The target was a STAS/SEC14 domain-containing protein from Bacillaceae.

Target sequence: MYTVKIIDKEEKIGMLKWEGMVKATEIDNATADLKELHKEFGDQKYYLMVDVKDLKVFSPDAKEKIVEQQKWIKSSLHVSAVVMDKKLIERQLKELGSRSSTDEIEIFFPAYEEALAYLEELASKKSS

Starting minibinder: MEAELRRFERRAEALEGESSAAQSQLQALVRIVRRIVRIKEEGGSAEEEQEARDLFRVHHRMVKRRIKGKSPRMEALLEAIKRAYEGQ

Here is the predicted structure of the unmutated complex.
């Protein structure tokens, strides 16, 4: 299951959440929603929170789709703040980020509130 | 500079047992410095460089708060990374 939503339209902060078992079709649906979210931000670079605290697994086909999604979205993001608290999930996400070259813009946090405060601080320093 | 950055990455990896979150965030600081070095070497825009420097400043402040008083090895690594950043 996934959720895509806007946290703060003026500061251009979006959210992507993954829950449970995630299949390749869910990655494609999330990508479509992220394209619409980017339009809501006027097609400008934005900040993305990626909440994976409730993720159990990406299927093998979903992992390949995640790499493709990350390659596509990388140029649209200032920073991706990834929220997770499990070492096994962290290792998998670091592997995918390396394959997609998104590790330059990914910052990992153990807590949602810490990630949100970080993104808000970054967004407040960018007046546009 | 790349050899020094690779040594910082290895030092950060060796600290995973103390704090996984802090280790990950120290490695992210190294990646930001590497990004700044690449921007300067490849002739990137002033906007790209300023974005990376703003990111370093915010991220460095966060990591400093996280590790304050908790590990001399982490604090020493953070200071070494900061010096490398200041040389850029």
């Amino acid at each position: 299951m996934y959720t895509v939503k806007i946290i703060d339209k003026e500061e251009k902060i979006g959210m992507l959440k993954w829950e449970g078992m995630v299949k390749a079709t869910e990655i494609d649906n999330a990508t479509a929603d992220l394209k619409e979210l980017h339009k809501e931000f006027g097609d400008q670079k934005y900040y993305l929170m990626v909440d994976v605290k409730d993720l159990k697994v990406f299927s093998p086909d979903a992992k390949e789709k995640i790499v493709e999604q990350q390659k596509w979205i990388k140029s649209s993001l200032h920073v991706s703040a990834v929220v997770m608290d499990k070492k096994l999930i962290e290792r998998q996400l670091k592997e995918l980020g390396s394959r997609s070259s998104t590790d330059e813009i990914e910052i990992f946090f153990p807590a949602y509130e810490e990630a949100l405060a970080y993104l808000e601080e970054l967004a407040s320093k960018k007046s546009s | 500079m790349e050899a020094e950055l690779r040594r910082f990455e290895r030092r950060a990896e060796a600290l995973e047992g103390e704090s996984s979150a802090a280790q990950s965030q120290l490695q992210a600081l190294v990646r930001i410095v590497r990004r700044i070095v690449r921007i300067k070497e490849e002739g990137g825009s002033a906007e790209e460089e300023q974005e990376a420097r703003d990111l370093f400043r915010v991220h460095h402040r966060m990591v400093k708060r996280r590790i304050k008083g908790k590990s001399p090895r982490m604090e020493a690594l953070l200071e070494a990374i900061k010096r490398a950043y200041e040389g850029q």

All structures and binding effects described here were predicted computationally, not measured.

## Mutant 1: Arg38Gln + Glu51Asn

Arg38Gln + Glu51Asn likely disfavored complex formation severely. Binder Arg38, on helix 2, had formed a salt bridge with target Glu104, while Glu51, on helix 3, had paired with target Lys45, hydrogen-bonded to His78 and rested against Lys126. The mutant could not be placed reliably, so blaming the lost charges is an inference.

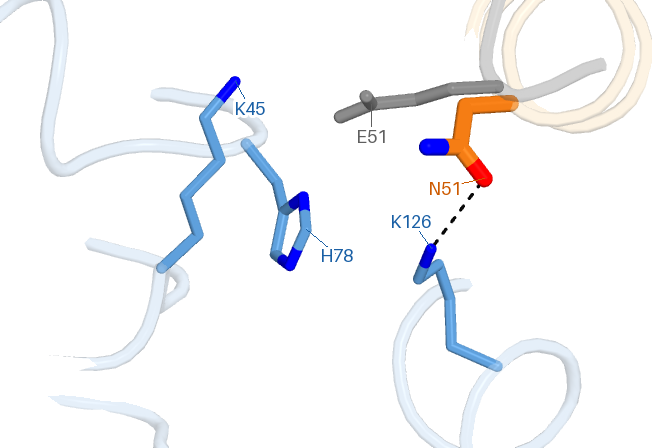
Glu51Asn near target Lys45, His78 and Lys126, with the old side chain gray, the new orange and target residues blue. Here and below, any dashes link polar atoms that lie close in one sampled model; the description keeps to bonds found in a majority of the models.

## Mutant 2: Arg38Phe

With Arg38Phe, the binder was predicted to bind less readily than the starting design. No trustworthy binding arrangement emerged, but phenylalanine cannot form the salt bridge to target Glu104, suggesting that the positive charge mattered.

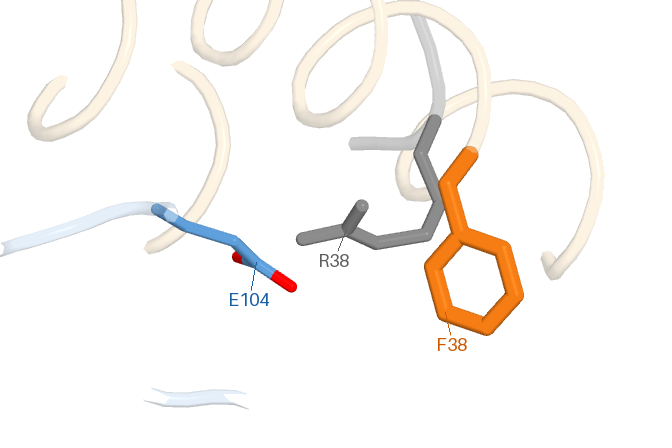
Arg38Phe beside target Glu104.

## Mutant 3: Leu55Met + Arg61Val

For Leu55Met + Arg61Val, both on helix 3, predicted binding improved, making this the best design so far. Leucine had touched target Val79 and Leu122; methionine reached Val79, Ile105 and Ile107, with a backbone hydrogen bond to Tyr118. Binder Val61 gave up a salt bridge to target Glu121 but escaped the like charge of Lys125. Either hydrophobic packing or relieved repulsion could have helped.

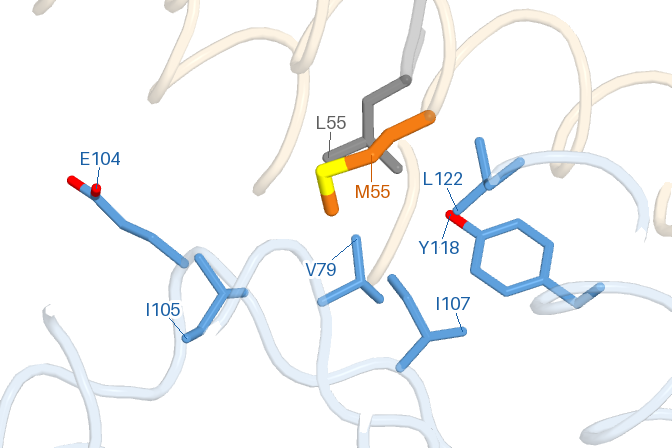
Leu55Met among target Val79, Ile105, Ile107, Tyr118 and Leu122.

## Mutant 4: Glu51Asp + Met55Gln + Val61Arg

Under Glu51Asp + Met55Gln + Val61Arg, modelled affinity went down. Binder Asp51 still paired with target Lys45 and also paired with Lys126, but Gln55 touched only target Val79. Binder Arg61 recovered both its bridge to target Glu121 and its proximity to Lys125. No single substitution could be blamed.

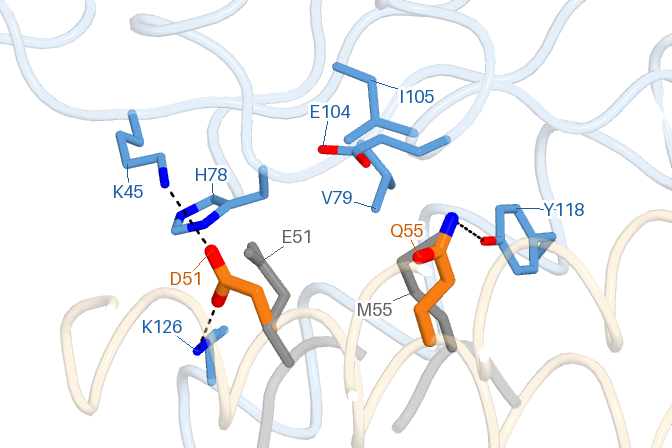
Met55Gln and Glu51Asp with target Lys45, His78, Val79 and Lys126.

## Mutant 5: Arg57Glu

Arg57Glu behaved in the predictions as an improved binder and was carried forward. Neither residue at this helix 3 position held a stable target contact, so contacts do not explain the gain. Arginine had lain near target Lys125 in the starting design, so longer-range electrostatics may have contributed.

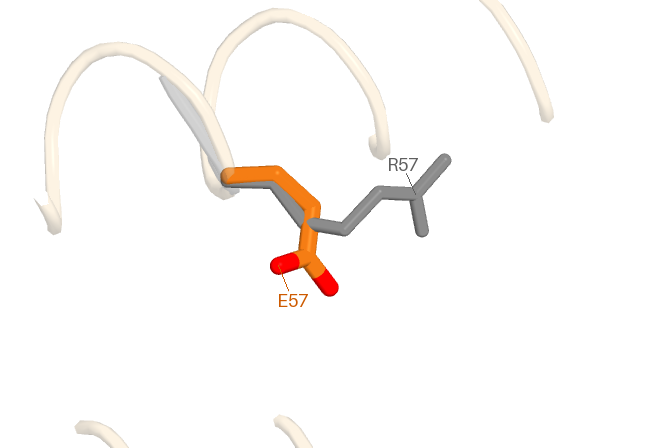
Arg57Glu, with no target residue close enough to draw.

## Mutant 6: Asp54Arg

Judged against the best design so far, Asp54Arg diminished predicted binding. On helix 3, arginine kept aspartate's contact with target Lys125 and hydrogen-bonded to the backbone of Glu121 and Leu122. However, it brought positive charge near target Lys126, and binder Ile32 and Met55 lost target Ile107, costs that plausibly outweighed the new bonds.

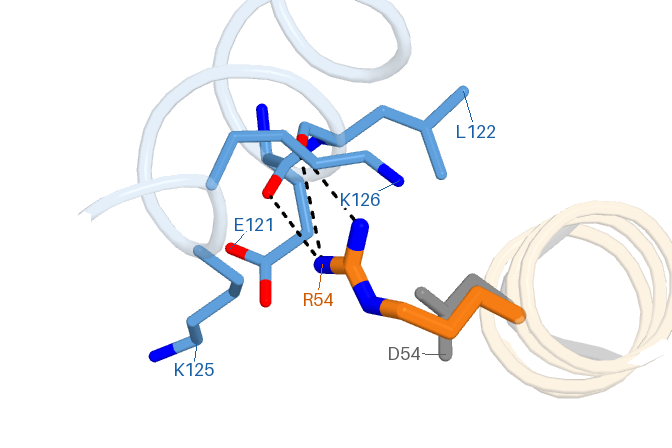
Asp54Arg near target Glu121, Leu122, Lys125 and Lys126.

## Mutant 7: Met55Ile + Met62Ala

Met55Ile + Met62Ala likely hindered complex formation greatly. Binder Ile55 touched only target Leu122, abandoning Val79, Ile105 and Ile107. Farther along helix 3, Ala62 lost methionine's contacts with target Phe109, Glu114 and Tyr118. Together they probably stripped away too much hydrophobic packing.

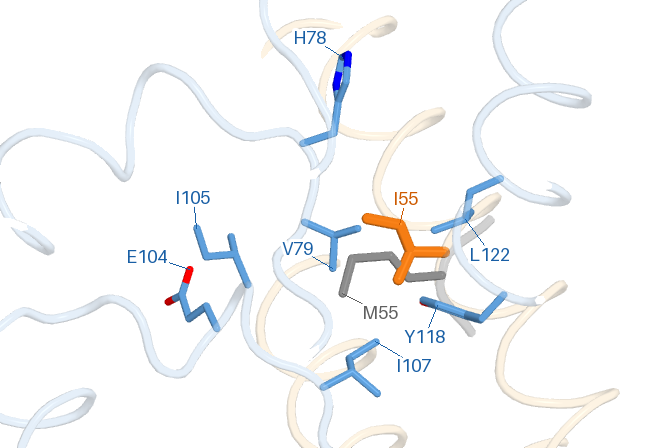
Met55Ile among target Val79, Ile105, Ile107 and Leu122.

## Mutant 8: Met55Gln

Carrying Met55Gln alone, the binder was expected to bind about as before, and methionine stayed. Glutamine still lay against target Val79 and hydrogen-bonded to Tyr118 and the Glu104 backbone, apparently offsetting the lost packing with Ile105 and Ile107. This hinted that mutant 4 had suffered from its other substitutions.

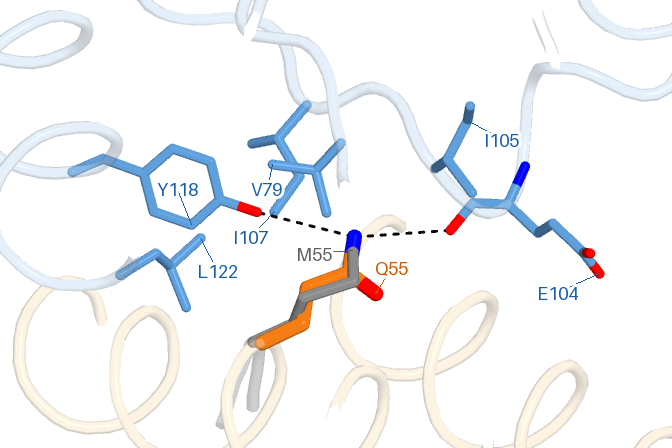
Met55Gln with target Val79, Glu104 and Tyr118.

## Mutant 9: Glu16Leu + Ala28Lys + Asp54Glu

With Glu16Leu + Ala28Lys + Asp54Glu, computed binding deteriorated sharply, leaving no dependable model of the complex. Binder Glu16, on helix 1, had paired with target Arg91; Ala28, on helix 2, had grazed target Ile107; and Asp54 had touched target Lys125. A lost salt bridge or a long, charged lysine beside a hydrophobic residue might have been responsible.

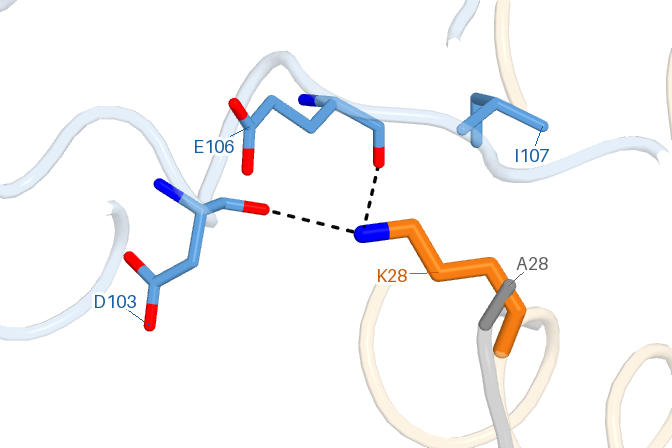
Ala28Lys near target Asp103, Glu106 and Ile107.

## Mutant 10: Glu16Asp + Arg66Glu

Under Glu16Asp + Arg66Glu, predicted affinity fell. The binder's shorter Asp16 lost target Arg91 and merely brushed Lys87, while charge reversal at position 66 on helix 3 broke the bridge to target Glu114. Either lost ion pair could account for the decline.

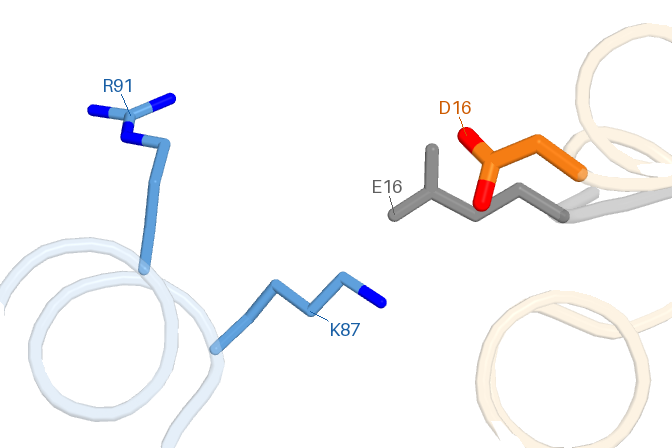
Glu16Asp near target Lys87 and Arg91.

## Mutant 11: Glu16Trp + Arg38Asp

Glu16Trp + Arg38Asp was modelled as a badly compromised binder. Tryptophan exchanged the bridge to target Arg91 for a glancing contact with Lys87. Binder Asp38 could not pair with target Glu104, which binder Arg35 also stopped touching. Each mutant lacking Arg38 had now fared worse, consistent with a need for its charge.

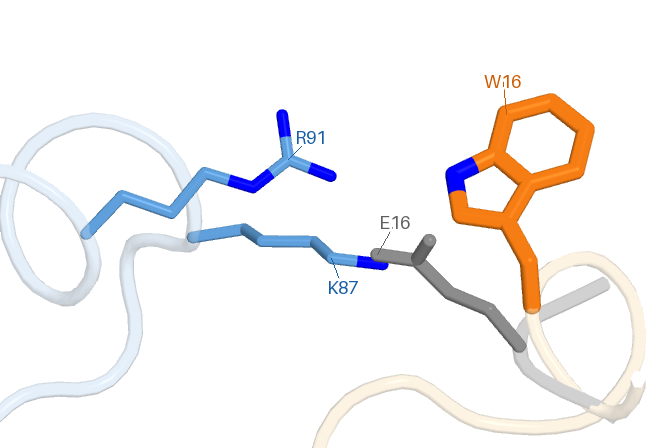
Glu16Trp near target Lys87 and Arg91.

## Mutant 12: Gln23Leu + Arg31Gln + Arg66Pro

Compared with the best design so far, Gln23Leu + Arg31Gln + Arg66Pro conferred much weaker predicted binding. On helix 2, Leu23 lost a hydrogen bond to target Lys87, while Gln31 removed a like charge near target Lys94. Binder Pro66 forfeited the bridge to target Glu114 and, lacking a backbone amide hydrogen, may also have disrupted helix 3.

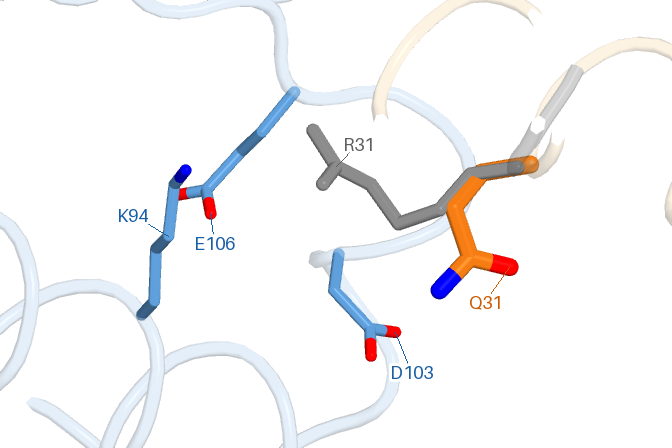
Arg31Gln near target Lys94, Asp103 and Glu106.

## Mutant 13: Ser24Val + Arg66Lys

Ser24Val + Arg66Lys likely disfavored complex formation. On helix 2, serine had hydrogen-bonded to target Glu90 and Lys94, whereas valine only leaned against Glu90. Binder Lys66 preserved the bridge to target Glu114, making the missing hydroxyl a reasonable suspect, although other contacts also slipped, including that of binder Met62 with target Phe109.

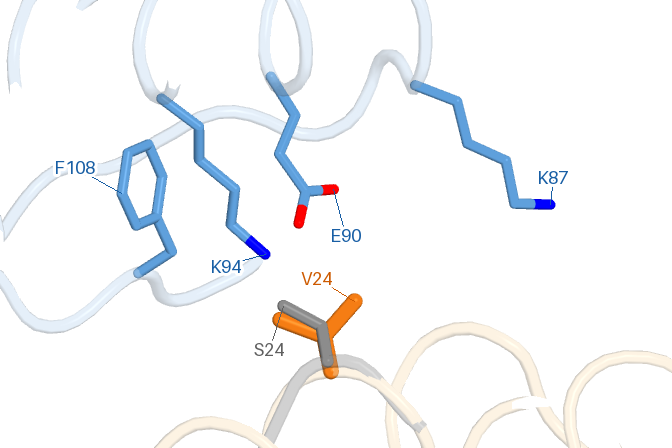
Ser24Val among target Lys87, Glu90, Lys94 and Phe108.

## Mutant 14: Ser24Thr

With Ser24Thr, the binder was predicted to bind more readily and became the best design so far. Threonine hydrogen-bonded to target Lys87 and Glu90 while also packing against Glu90. It apparently combined valine's bulk with the hydroxyl that suited this charged surface.

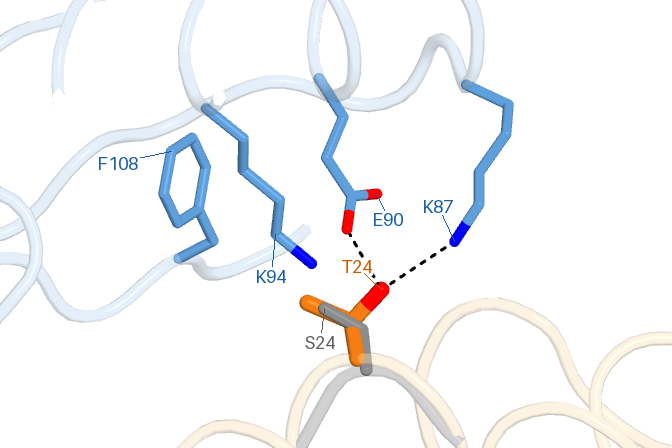
Ser24Thr among target Lys87, Glu90, Lys94 and Phe108.

## Mutant 15: Ala76Glu + Lys82Tyr

For Ala76Glu + Lys82Tyr, computed binding remained essentially unchanged, and neither substitution was kept. Both positions lay on helix 4 and made no persistent contact with the target before or after.

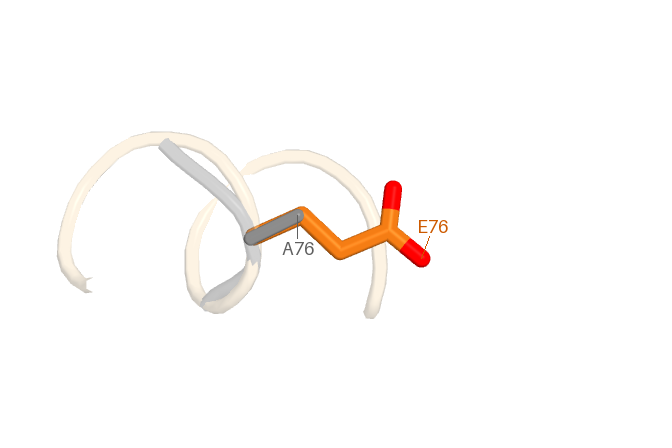
Ala76Glu, with no target residue near enough to show.

## Mutant 16: Gln23Ala + Met55Gln + His59Leu

Under Gln23Ala + Met55Gln + His59Leu, predicted affinity went up, and all three were retained. Binder Ala23 lost the hydrogen bond to target Lys87. Binder Gln55 touched target Val79 and Leu122 and hydrogen-bonded to the His78 backbone. On helix 3, Leu59 kept histidine's target partners, Ile107, Phe109 and Tyr118, perhaps suiting that hydrophobic patch better. Binder Ala21, Gln25 and Arg31 also regained contacts with target Pro110, Phe108 and Asp103, respectively. The gain could not be assigned to one substitution, though Met55Gln alone had been neutral.

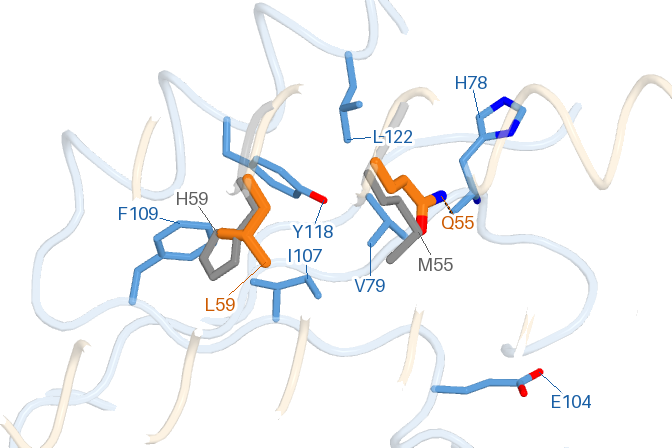
Met55Gln and His59Leu with target His78, Val79, Ile107, Phe109 and Tyr118.

## Mutant 17: Ser20Asp

Against the best design so far, Ser20Asp conferred no clear change in predicted binding and was not kept. On helix 2, a hydrogen bond to target Lys87 became a salt bridge with added packing. The cost of desolvating the charges may have cancelled the benefit.

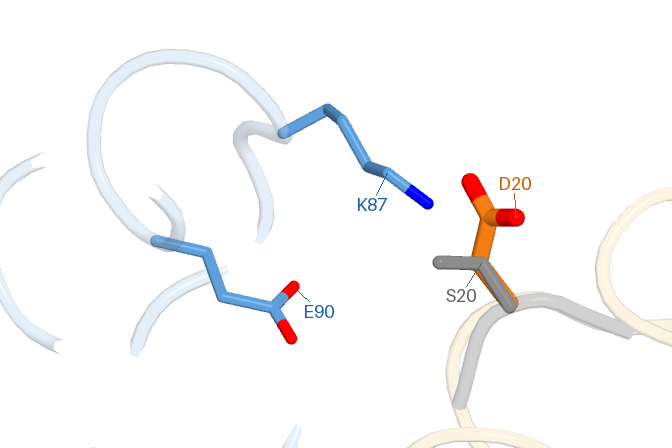
Ser20Asp near target Lys87 and Glu90.

## The final design

The overall best was mutant 16, predicted to bind far better than the start, with a confidently modelled interface. It carried Gln23Ala + Ser24Thr + Leu55Gln + Arg57Glu + His59Leu + Arg61Val.

Final sequence: MEAELRRFERRAEALEGESSAAATQLQALVRIVRRIVRIKEEGGSAEEEQEARDQFEVLHVMVKRRIKGKSPRMEALLEAIKRAYEGQ

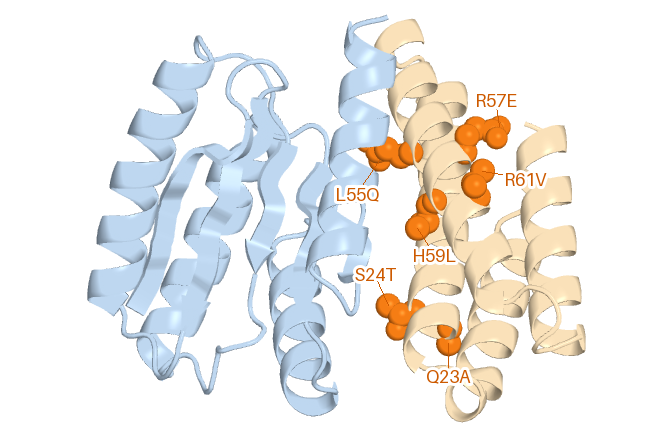
The final complex, with the target pale blue, the binder pale orange and side chains differing from the start as orange spheres.

## What this target wants

The predictions favored a hydrophobic face on binder helix 3, where Val58, Leu59 and Met62 covered target Ile107, Phe109, Tyr118 and Leu122. Binder position 55 accepted a long, flexible methionine or glutamine against target Val79. On helix 2, position 24 did best with threonine's hydroxyl beside target Glu90, while binder Gln25, Arg31 and Arg35 hydrogen-bonded to the target backbone.

Around this core, the models preferred complementary charges: binder Glu16 near target Lys87 or Arg91, Arg38 with target Glu104, Glu51 with target Lys45, and Arg66 with target Glu114. They disfavored designs that broke those pairs or placed arginine at binder positions 54 or 57, toward target Lys125 and Lys126. Alanine at binder position 62, lysine at 28 and proline at 66 also looked worth avoiding, although each appeared only alongside other substitutions.